# An antibody interface on a HicB-like antitoxin

A phenylalanine, set in a helix beside a cluster of glutamates, marks the site examined here on a bacterial HicB-like antitoxin domain-containing protein. The binder is an antibody Fv, and each design is compared with the incumbent, the best design up to that point. All structures and effects on binding are computed, so they are plausible estimates rather than measurements.

Target sequence: MKYAVVFEKAANNWGTYVPDLPGCITTAPTLEDARRLIAEAIEFHIEGLRLHGYPVPAPIAVAETVEVKAA

Starting design: VH: QVELVQSGAEVKKPGESLKISCKGSGYTRKLRQVGWVRQAPGKGLEWMGIIFFVISYALYSPSFQGQVTISADKSISTAYLQWSSLKASDTAMYYCARLGYPYFAGGLEYWGQGTLVTVSS VL: DIALTQPASVSGSPGQSITISCTGTSSDVEFWNFISWYQQHPGKAPKLMIYEVSLRLSGVSNRFSGSKSGNTASLTISGLQAEDEADYYCSSPIWKEQRFVFGGGTKLTVL

Structure prediction before any mutation:
């Protein structure tokens, strides 16, 4: 299974969230750490959904960059 | 079932060092993160910080940055809270807790029994 | 810095409903979408009751409900019982700082 993730740079760290898994949010000190942490968070989230008898949302979101002209 | 077991109560003098522990045990999945919460006598809950075992770094609340060390030993599913030099103001109950699912949005679902630390002359 | 303000105490009689408020200044919608509530009896660790404003953990009585409006979250306990006498804390994450903020706590007395 592949879920889209979004990494957001902050002043002191990186925030990461998963569009298809509401509330699956992490932060980490570096981008490399953010990649490792969100992978574990997704597994943890799915584990929790199954333990509590909830359905696992399908990965339907796609994240892309779009080039635009700045002012 | 997740169970977090903390080390026993401590009576210390100012200036002494201390390391207390929080271990996942019983019927539990592998511990992935541990947060620490302080409660001074008669006071409310204060977030201290969290360690994520996969990144090997602790992230601290501003008022605790530089005041304590949070660490972990992934191989034995244990997190630690450590002082290099205790102060009388460190007298408090210290809880470890594990995040509910998902990270942070699920709050703190699993709590240790607490470790009472008393620092007096 | 962000603070969550709770009344120091509330009281009610058995069978009544009571509400504990949790108010702050954050304008971040996600801050208010992830409010949690904890119950703490004397000498015991806190127990998570409600997360994400209104979701009860398994095993938590449906007498406990959560809601929010604007910059205020509320915990409502209906059919008040003696064992509900405890301290109650609200909390929310600050996402980019990877930390929780706790309210100051509310002592509930059942008369």
């Amino acid at each position: 299974m592949k879920y889209a993730v979004v990494f957001e740079k902050a002043a002191n760290n990186w925030g990461t969230y998963v569009p298809d898994l509401p509330g699956c949010i992490t932060t980490a000190p570096t981008l490399e750490d953010a990649r490792r942490l969100i992978a574990e968070a997704i597994e943890f989230h799915i584990e929790g959904l199954r333990l509590h008898g909830y359905p696992v949302p399908a990965p339907i979101a796609v994240a892309e960059t779009v080039e635009v002209k700045a002012a | 079932q997740v169970e977090l077991v903390q080390s026993g109560a401590e009576v210390k003098k100012p200036g002494e060092s201390l390391k207390i522990s929080c271990k996942g045990s019983g019927y539990t999945r592998k511990l992935r993160q541990v947060g620490w919460v302080r409660q001074a006598p008669g006071k409310g809950l204060e977030w201290m910080g969290i360690i994520f075992f996969v990144i090997s770094y602790a992230l601290y609340s501003p008022s605790f940055q530089g005041q304590v060390t949070i660490s972990a030993d992934k191989s034995i599913s244990t997190a630690y809270l450590q002082w290099s030099s205790l102060k009388a103001s460190d007298t408090a109950m210290y809880y470890c807790a594990r995040l509910g699912y998902p990270y942070f949005a699920g709050g703190l679902e699993y709590w240790g029994q607490g470790t009472l630390v008393t620092v007096s002359s | 810095d962000i603070a969550l303000t709770q009344p120091a105490s509330v009281s009610g009689s058995p069978g009544q409903s009571i509400t504990i408020s949790c108010t702050g200044t954050s304008s971040d919608v996600e801050f208010w979408n992830f409010i949690s509530w904890y119950q703490q009896h004397p000498g015991k660790a806190p127990k998570l009751m409600i997360y994400e404003v209104s979701l009860r953990l398994s095993g938590v009585s449906n007498r406990f409900s959560g809601s929010k409006s604007g910059n205020t979250a509320s915990l409502t306990i209906s059919g008040l019982q003696a064992e509900d006498e405890a301290d109650y804390y609200c909390s929310s994450p600050i996402w980019k700082e990877q930390r929780f903020v706790f309210g100051g706590g509310t002592k509930l007395t059942v008369l």

Numbering is sequential along each chain and follows no antibody scheme. At the start, heavy-chain R32, R98, Y101 and Y103 surround target F44. The CDR-H2 loop covers target L37, while CDR-L3 meets the strand bearing target I25 and T27.

## The strand and the glutamate cluster

The light-chain replacement Q98N is predicted to be neutral. The glutamine, in CDR-L3, rests against target T27 and hydrogen-bonds to it, including to its backbone, whereas the shorter asparagine hardly reaches it. Those bonds appear dispensable here, and the starting design remains the incumbent.

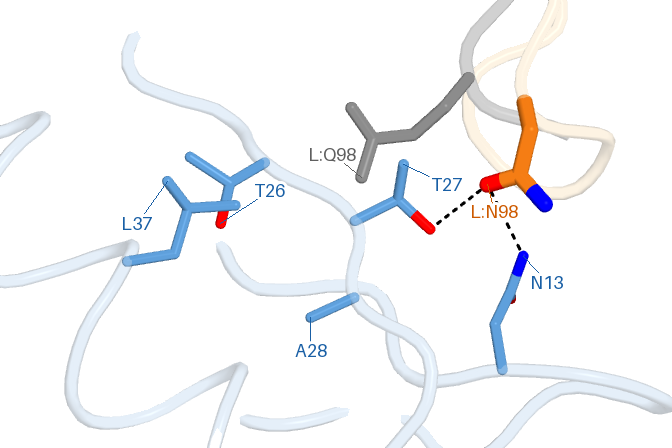
Light-chain Q98N near target T26, T27 and A28, with the old side chain in gray, the new in orange and the target in blue. Each close-up shows one of several predicted models, with close polar atoms joined by dashes; the text goes by what most predictions agree on, which may be fewer bonds.

Heavy-chain R32S, in CDR-H1, leaves the modelled likelihood of binding about the same. Arginine lies against target E40 and F44 and forms salt bridges with E43 and E47; serine keeps only the E40 contact. The contacts do not explain why this loss is tolerated, and arginine stays.

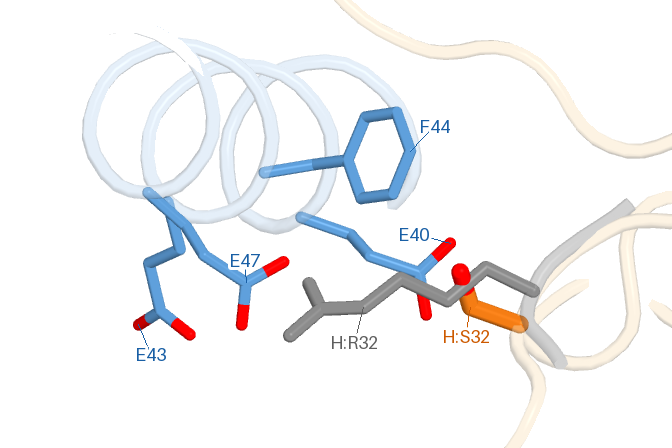
Heavy-chain R32S with target E40, E43, F44 and E47.

## CDR-H3 and its surroundings

Combining heavy-chain P102Q with light-chain K96N is predicted to be neutral, and neither is kept. The proline touches target G23 and H45, while the lysine pairs with target E8 and makes a backbone hydrogen bond to N13. The new design cannot be placed reliably, so the fate of these contacts is unknown.

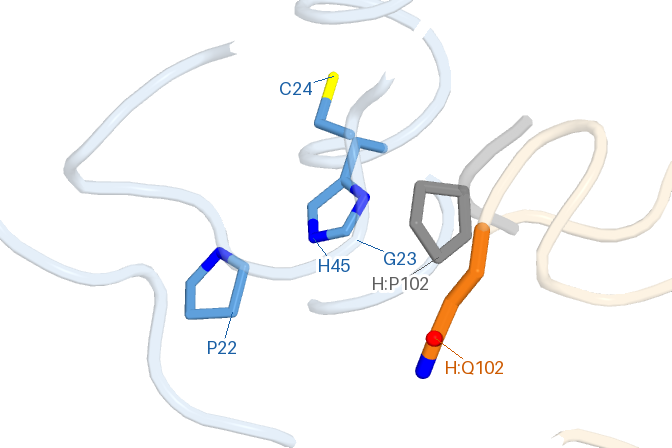
Heavy-chain P102Q beside target P22, G23 and H45.

With heavy-chain Y101N, predicted binding is essentially unchanged, and the incumbent stands. The tyrosine spans target F44, G48, L49 and H52, but asparagine reaches only F44 and G48. Heavy-chain R32 also loses its salt bridge to target E43. The ring's broad coverage thus seems to bring little net benefit.

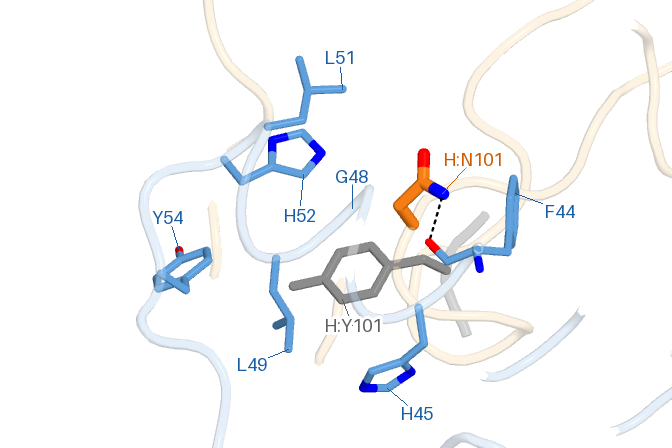
Heavy-chain Y101N among target F44, G48, L49 and H52.

Heavy-chain Y101L together with light-chain Q98N is, by the model, neither more nor less likely to bind. The pair exchanges the ring on the target helix for an aliphatic group and shortens the amide at target T27. No dependable arrangement emerges for the new side chains, and neither is adopted.

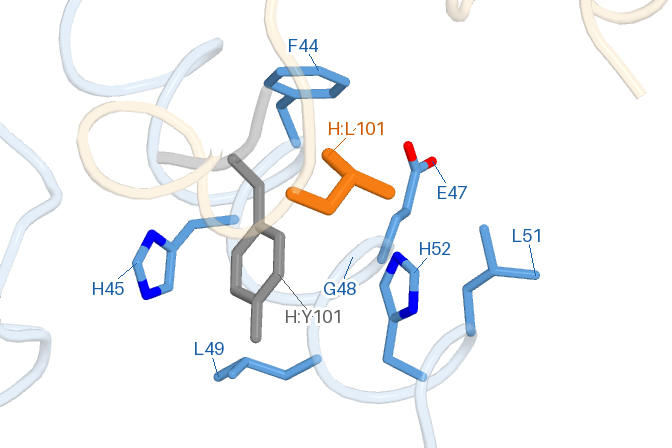
Heavy-chain Y101L near target F44, G48, L49 and H52.

The light-chain framework replacement Y51H is predicted to be beneficial and enters the incumbent. Neither tyrosine nor histidine makes a consistent target contact at this stage, and light-chain Q98 loses a hydrogen bond to target T27. The contacts leave the gain unexplained.

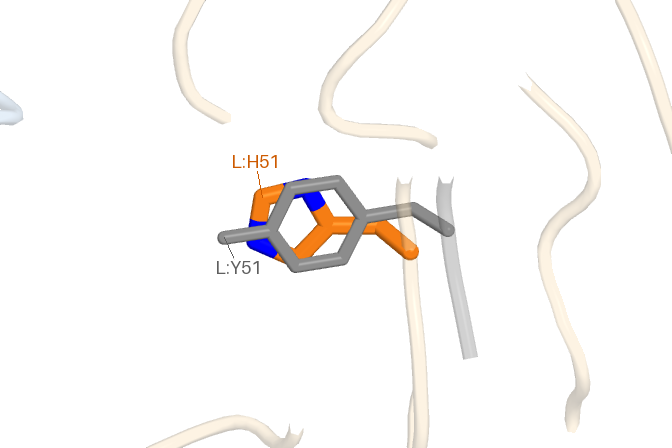
Light-chain Y51H, with no target residue near enough to be drawn.

Heavy-chain V54W with heavy-chain L99V makes binding less likely in the model, so both are set aside. The original valine sits against target L37 and E40, with a backbone hydrogen bond to R36, and the leucine touches target F44. Tryptophan may crowd the helix, or the shortened residue at 99 may lose F44, but the placement is uncertain and the effects cannot be separated.

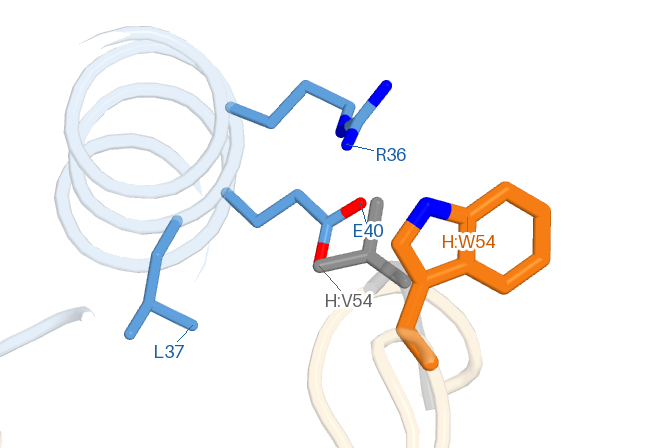
Heavy-chain V54W with target R36, L37 and E40.

Heavy-chain Y101G gives a design more likely to bind, by the model, and it becomes the incumbent. Tyrosine had been resting on target G48 and H52, while glycine only grazes these and F44. Elsewhere, heavy-chain P102 gains contact with target L49, and light-chain H51 and L55 meet target Y54. Removing the side chain may let neighbouring residues settle closer, through space or backbone freedom that asparagine and leucine do not offer.

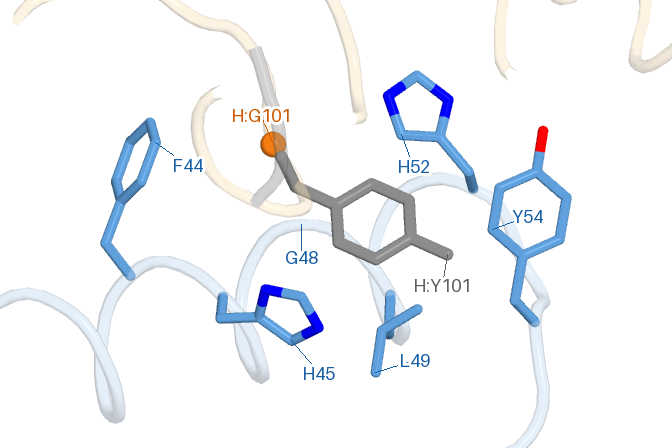
Heavy-chain Y101G near target F44, G48, L49, H52 and Y54.

## Heavy-chain contacts along the helix

Heavy-chain R32Y is predicted to be strongly deleterious. In the incumbent, arginine now forms salt bridges with target E40, E43 and E47 while touching F44. The tyrosine design has no reliable placement, plausibly because a rigid, neutral ring suits this acidic patch poorly.

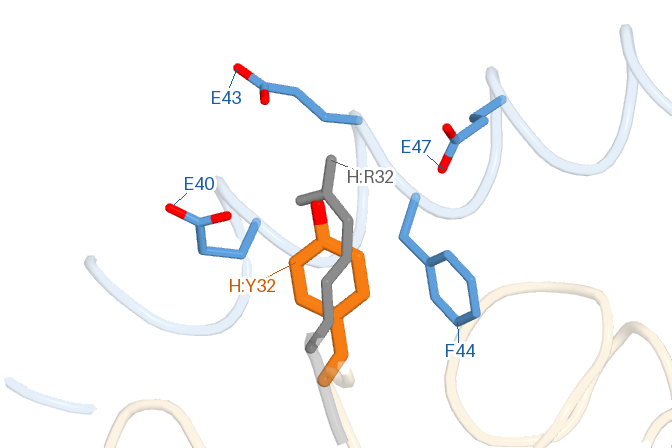
Heavy-chain R32Y facing target E40, E43, F44 and E47.

For heavy-chain R32M combined with heavy-chain G100W, the predicted effect is deleterious. Methionine gives up the salt bridges and lies against target L37, A41 and F44. Where glycine only skims the helix, tryptophan contacts target G48, H52 and Y54 and hydrogen-bonds to H52. The binder shifts: heavy-chain L99 loses target F44, and heavy-chain P102 leaves target L49 and takes over A41 from heavy-chain Y103. The new contacts apparently fail to offset the losses, though neither replacement can be blamed alone.

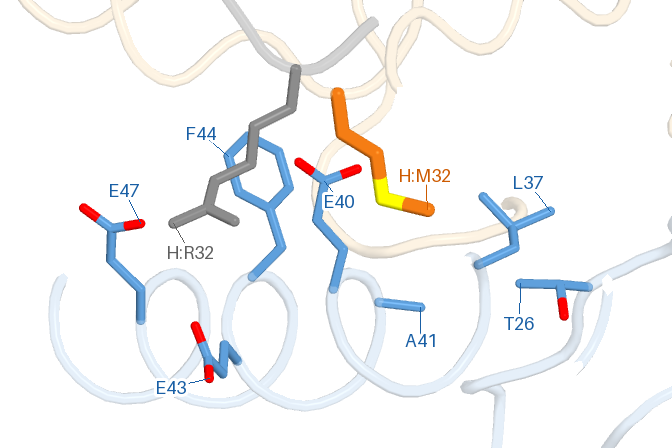
Heavy-chain R32M among target L37, E40, A41 and F44.

A design carrying heavy-chain I55P is far less likely to bind, according to the model. This CDR-H2 isoleucine covers target D33, R36 and L37, and no trustworthy arrangement is found with proline. Losing the branched hydrophobic side chain and constraining the loop backbone could both contribute.

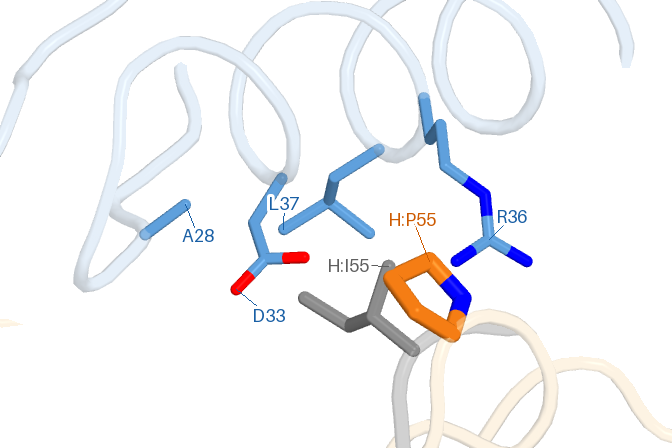
Heavy-chain I55P, laid onto the earlier design's pose, near target D33, R36 and L37.

Heavy-chain R32N is predicted to be deleterious. Asparagine still touches target E40 but loses F44 and the salt bridges. Heavy-chain R29 gains contact with target F44 and E47, while heavy-chain V54 loses its backbone bond to target R36. Since serine is tolerated in the starting design, the arginine may matter more in this incumbent, where it also pairs with E40.

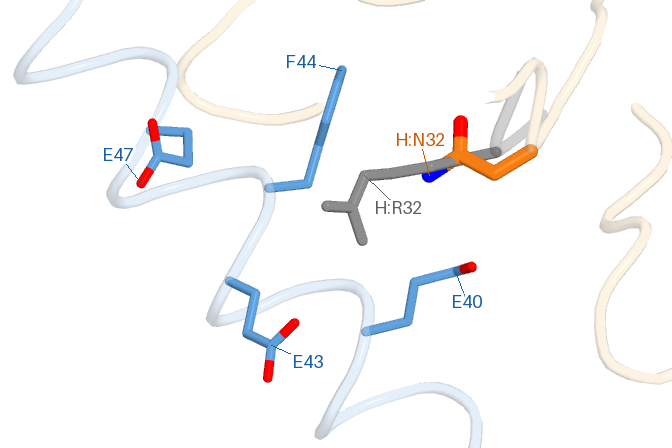
Heavy-chain R32N beside target E40, E43, F44 and E47.

Heavy-chain G100Q lowers the modelled likelihood of binding, leaving the incumbent in place. Glycine lightly brushes target F44, G48, L51 and H52, whereas glutamine settles against L51. That added contact may be worth less than the compactness or flexibility glycine gives CDR-H3.

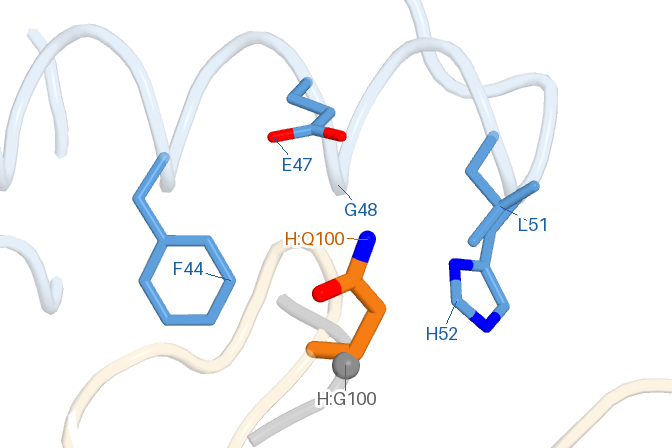
Heavy-chain G100Q with target F44, G48, L51 and H52.

## Nonpolar surfaces of the helix and strand

Heavy-chain R98F together with light-chain W95L is predicted to be strongly beneficial, and both pass into the incumbent. The arginine has only marginal contact with target F44 by now, while phenylalanine packs against it. Leucine keeps the tryptophan's contact with target I25 but releases G23, and heavy-chain R29 gains contact with target F44, E47 and L51. Aromatic packing against F44 is a plausible cause, although no design tests either replacement alone.

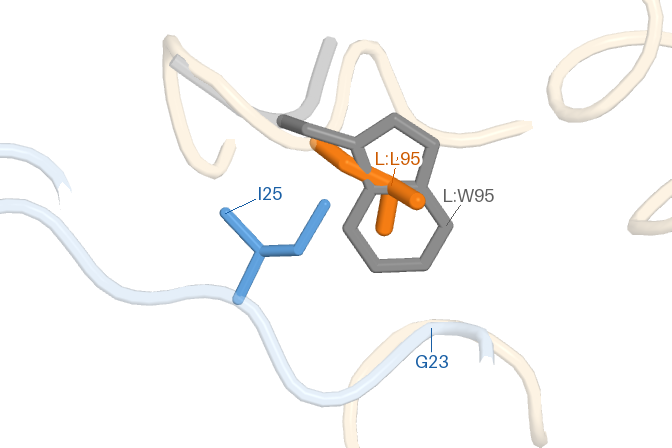
Light-chain W95L next to target G23 and I25.

With heavy-chain G100K, the model finds binding much less likely. Glycine just reaches target F44 and G48, and the lysine design cannot be positioned with confidence. Taken with the glutamine and tryptophan designs, this suggests that the loop accommodates a large side chain poorly here.

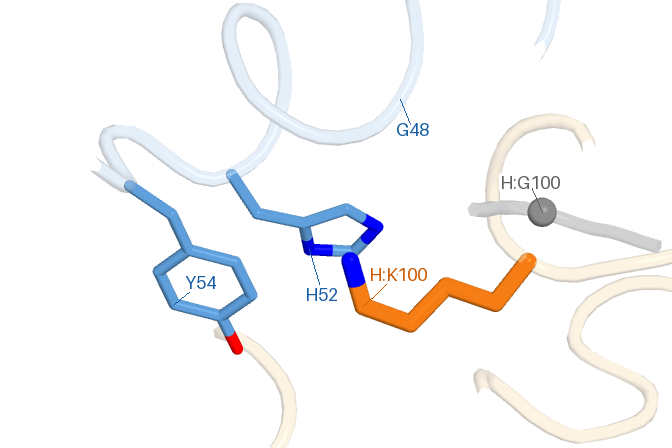
Heavy-chain G100K, laid onto the earlier design's pose, near target G48, H52 and Y54.

Heavy-chain V54Y is predicted to be deleterious and is not retained. Tyrosine touches target R36 and E40 but lacks valine's L37 contact and backbone bond to R36, while heavy-chain Q33 gains contact with target F44. As with tryptophan, a large ring probably fits this part of the helix less well than compact valine.

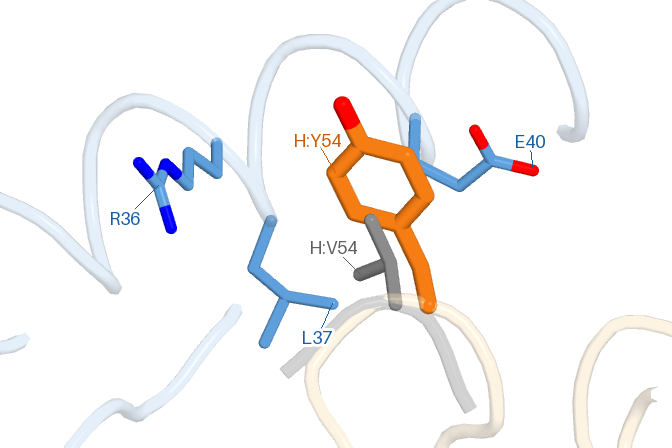
Heavy-chain V54Y beside target R36, L37 and E40.

## The interface as a whole

The best design carries heavy-chain R98F and Y101G with light-chain Y51H and W95L. By the model, it is far more likely to bind than the start, and its interface is predicted with confidence.

Final design: VH: QVELVQSGAEVKKPGESLKISCKGSGYTRKLRQVGWVRQAPGKGLEWMGIIFFVISYALYSPSFQGQVTISADKSISTAYLQWSSLKASDTAMYYCAFLGGPYFAGGLEYWGQGTLVTVSS VL: DIALTQPASVSGSPGQSITISCTGTSSDVEFWNFISWYQQHPGKAPKLMIHEVSLRLSGVSNRFSGSKSGNTASLTISGLQAEDEADYYCSSPILKEQRFVFGGGTKLTVL

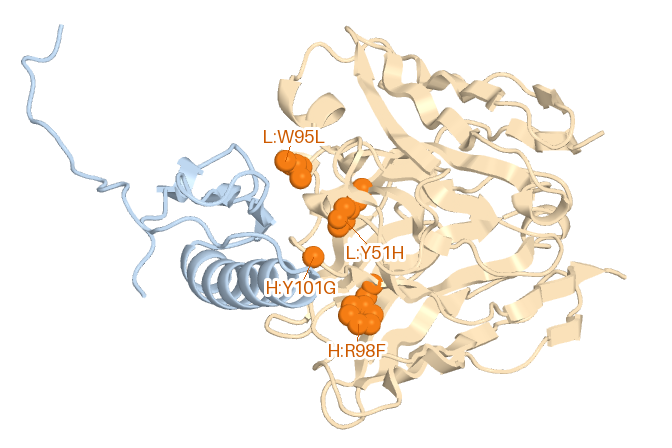
The whole final complex, with the target in pale blue, the binder in pale orange and side chains that differ from the start as orange spheres.

The predictions favor a nonpolar enclosure for target F44, supplied by heavy-chain F98, L99 and Y103, with glycines at heavy-chain 100 and 101. Beside it, they favor long, positive side chains facing the glutamates: heavy-chain R29 and R32 both pair with target E47. Around target L37, the preferred design keeps heavy-chain F52 and the branched hydrophobic V54 and I55.

At the edges, light-chain H51 and L55 meet target Y54, and light-chain L95, favored jointly with heavy-chain F98, covers target I25. Light-chain K96 and Q98 hydrogen-bond to the strand, although replacing them in the starting design appears neutral. The predictions argue against large side chains at heavy-chain 100, aromatic rings at heavy-chain 54, proline at heavy-chain 55 and, once glycine occupies heavy-chain 101, the loss of arginine at heavy-chain 32.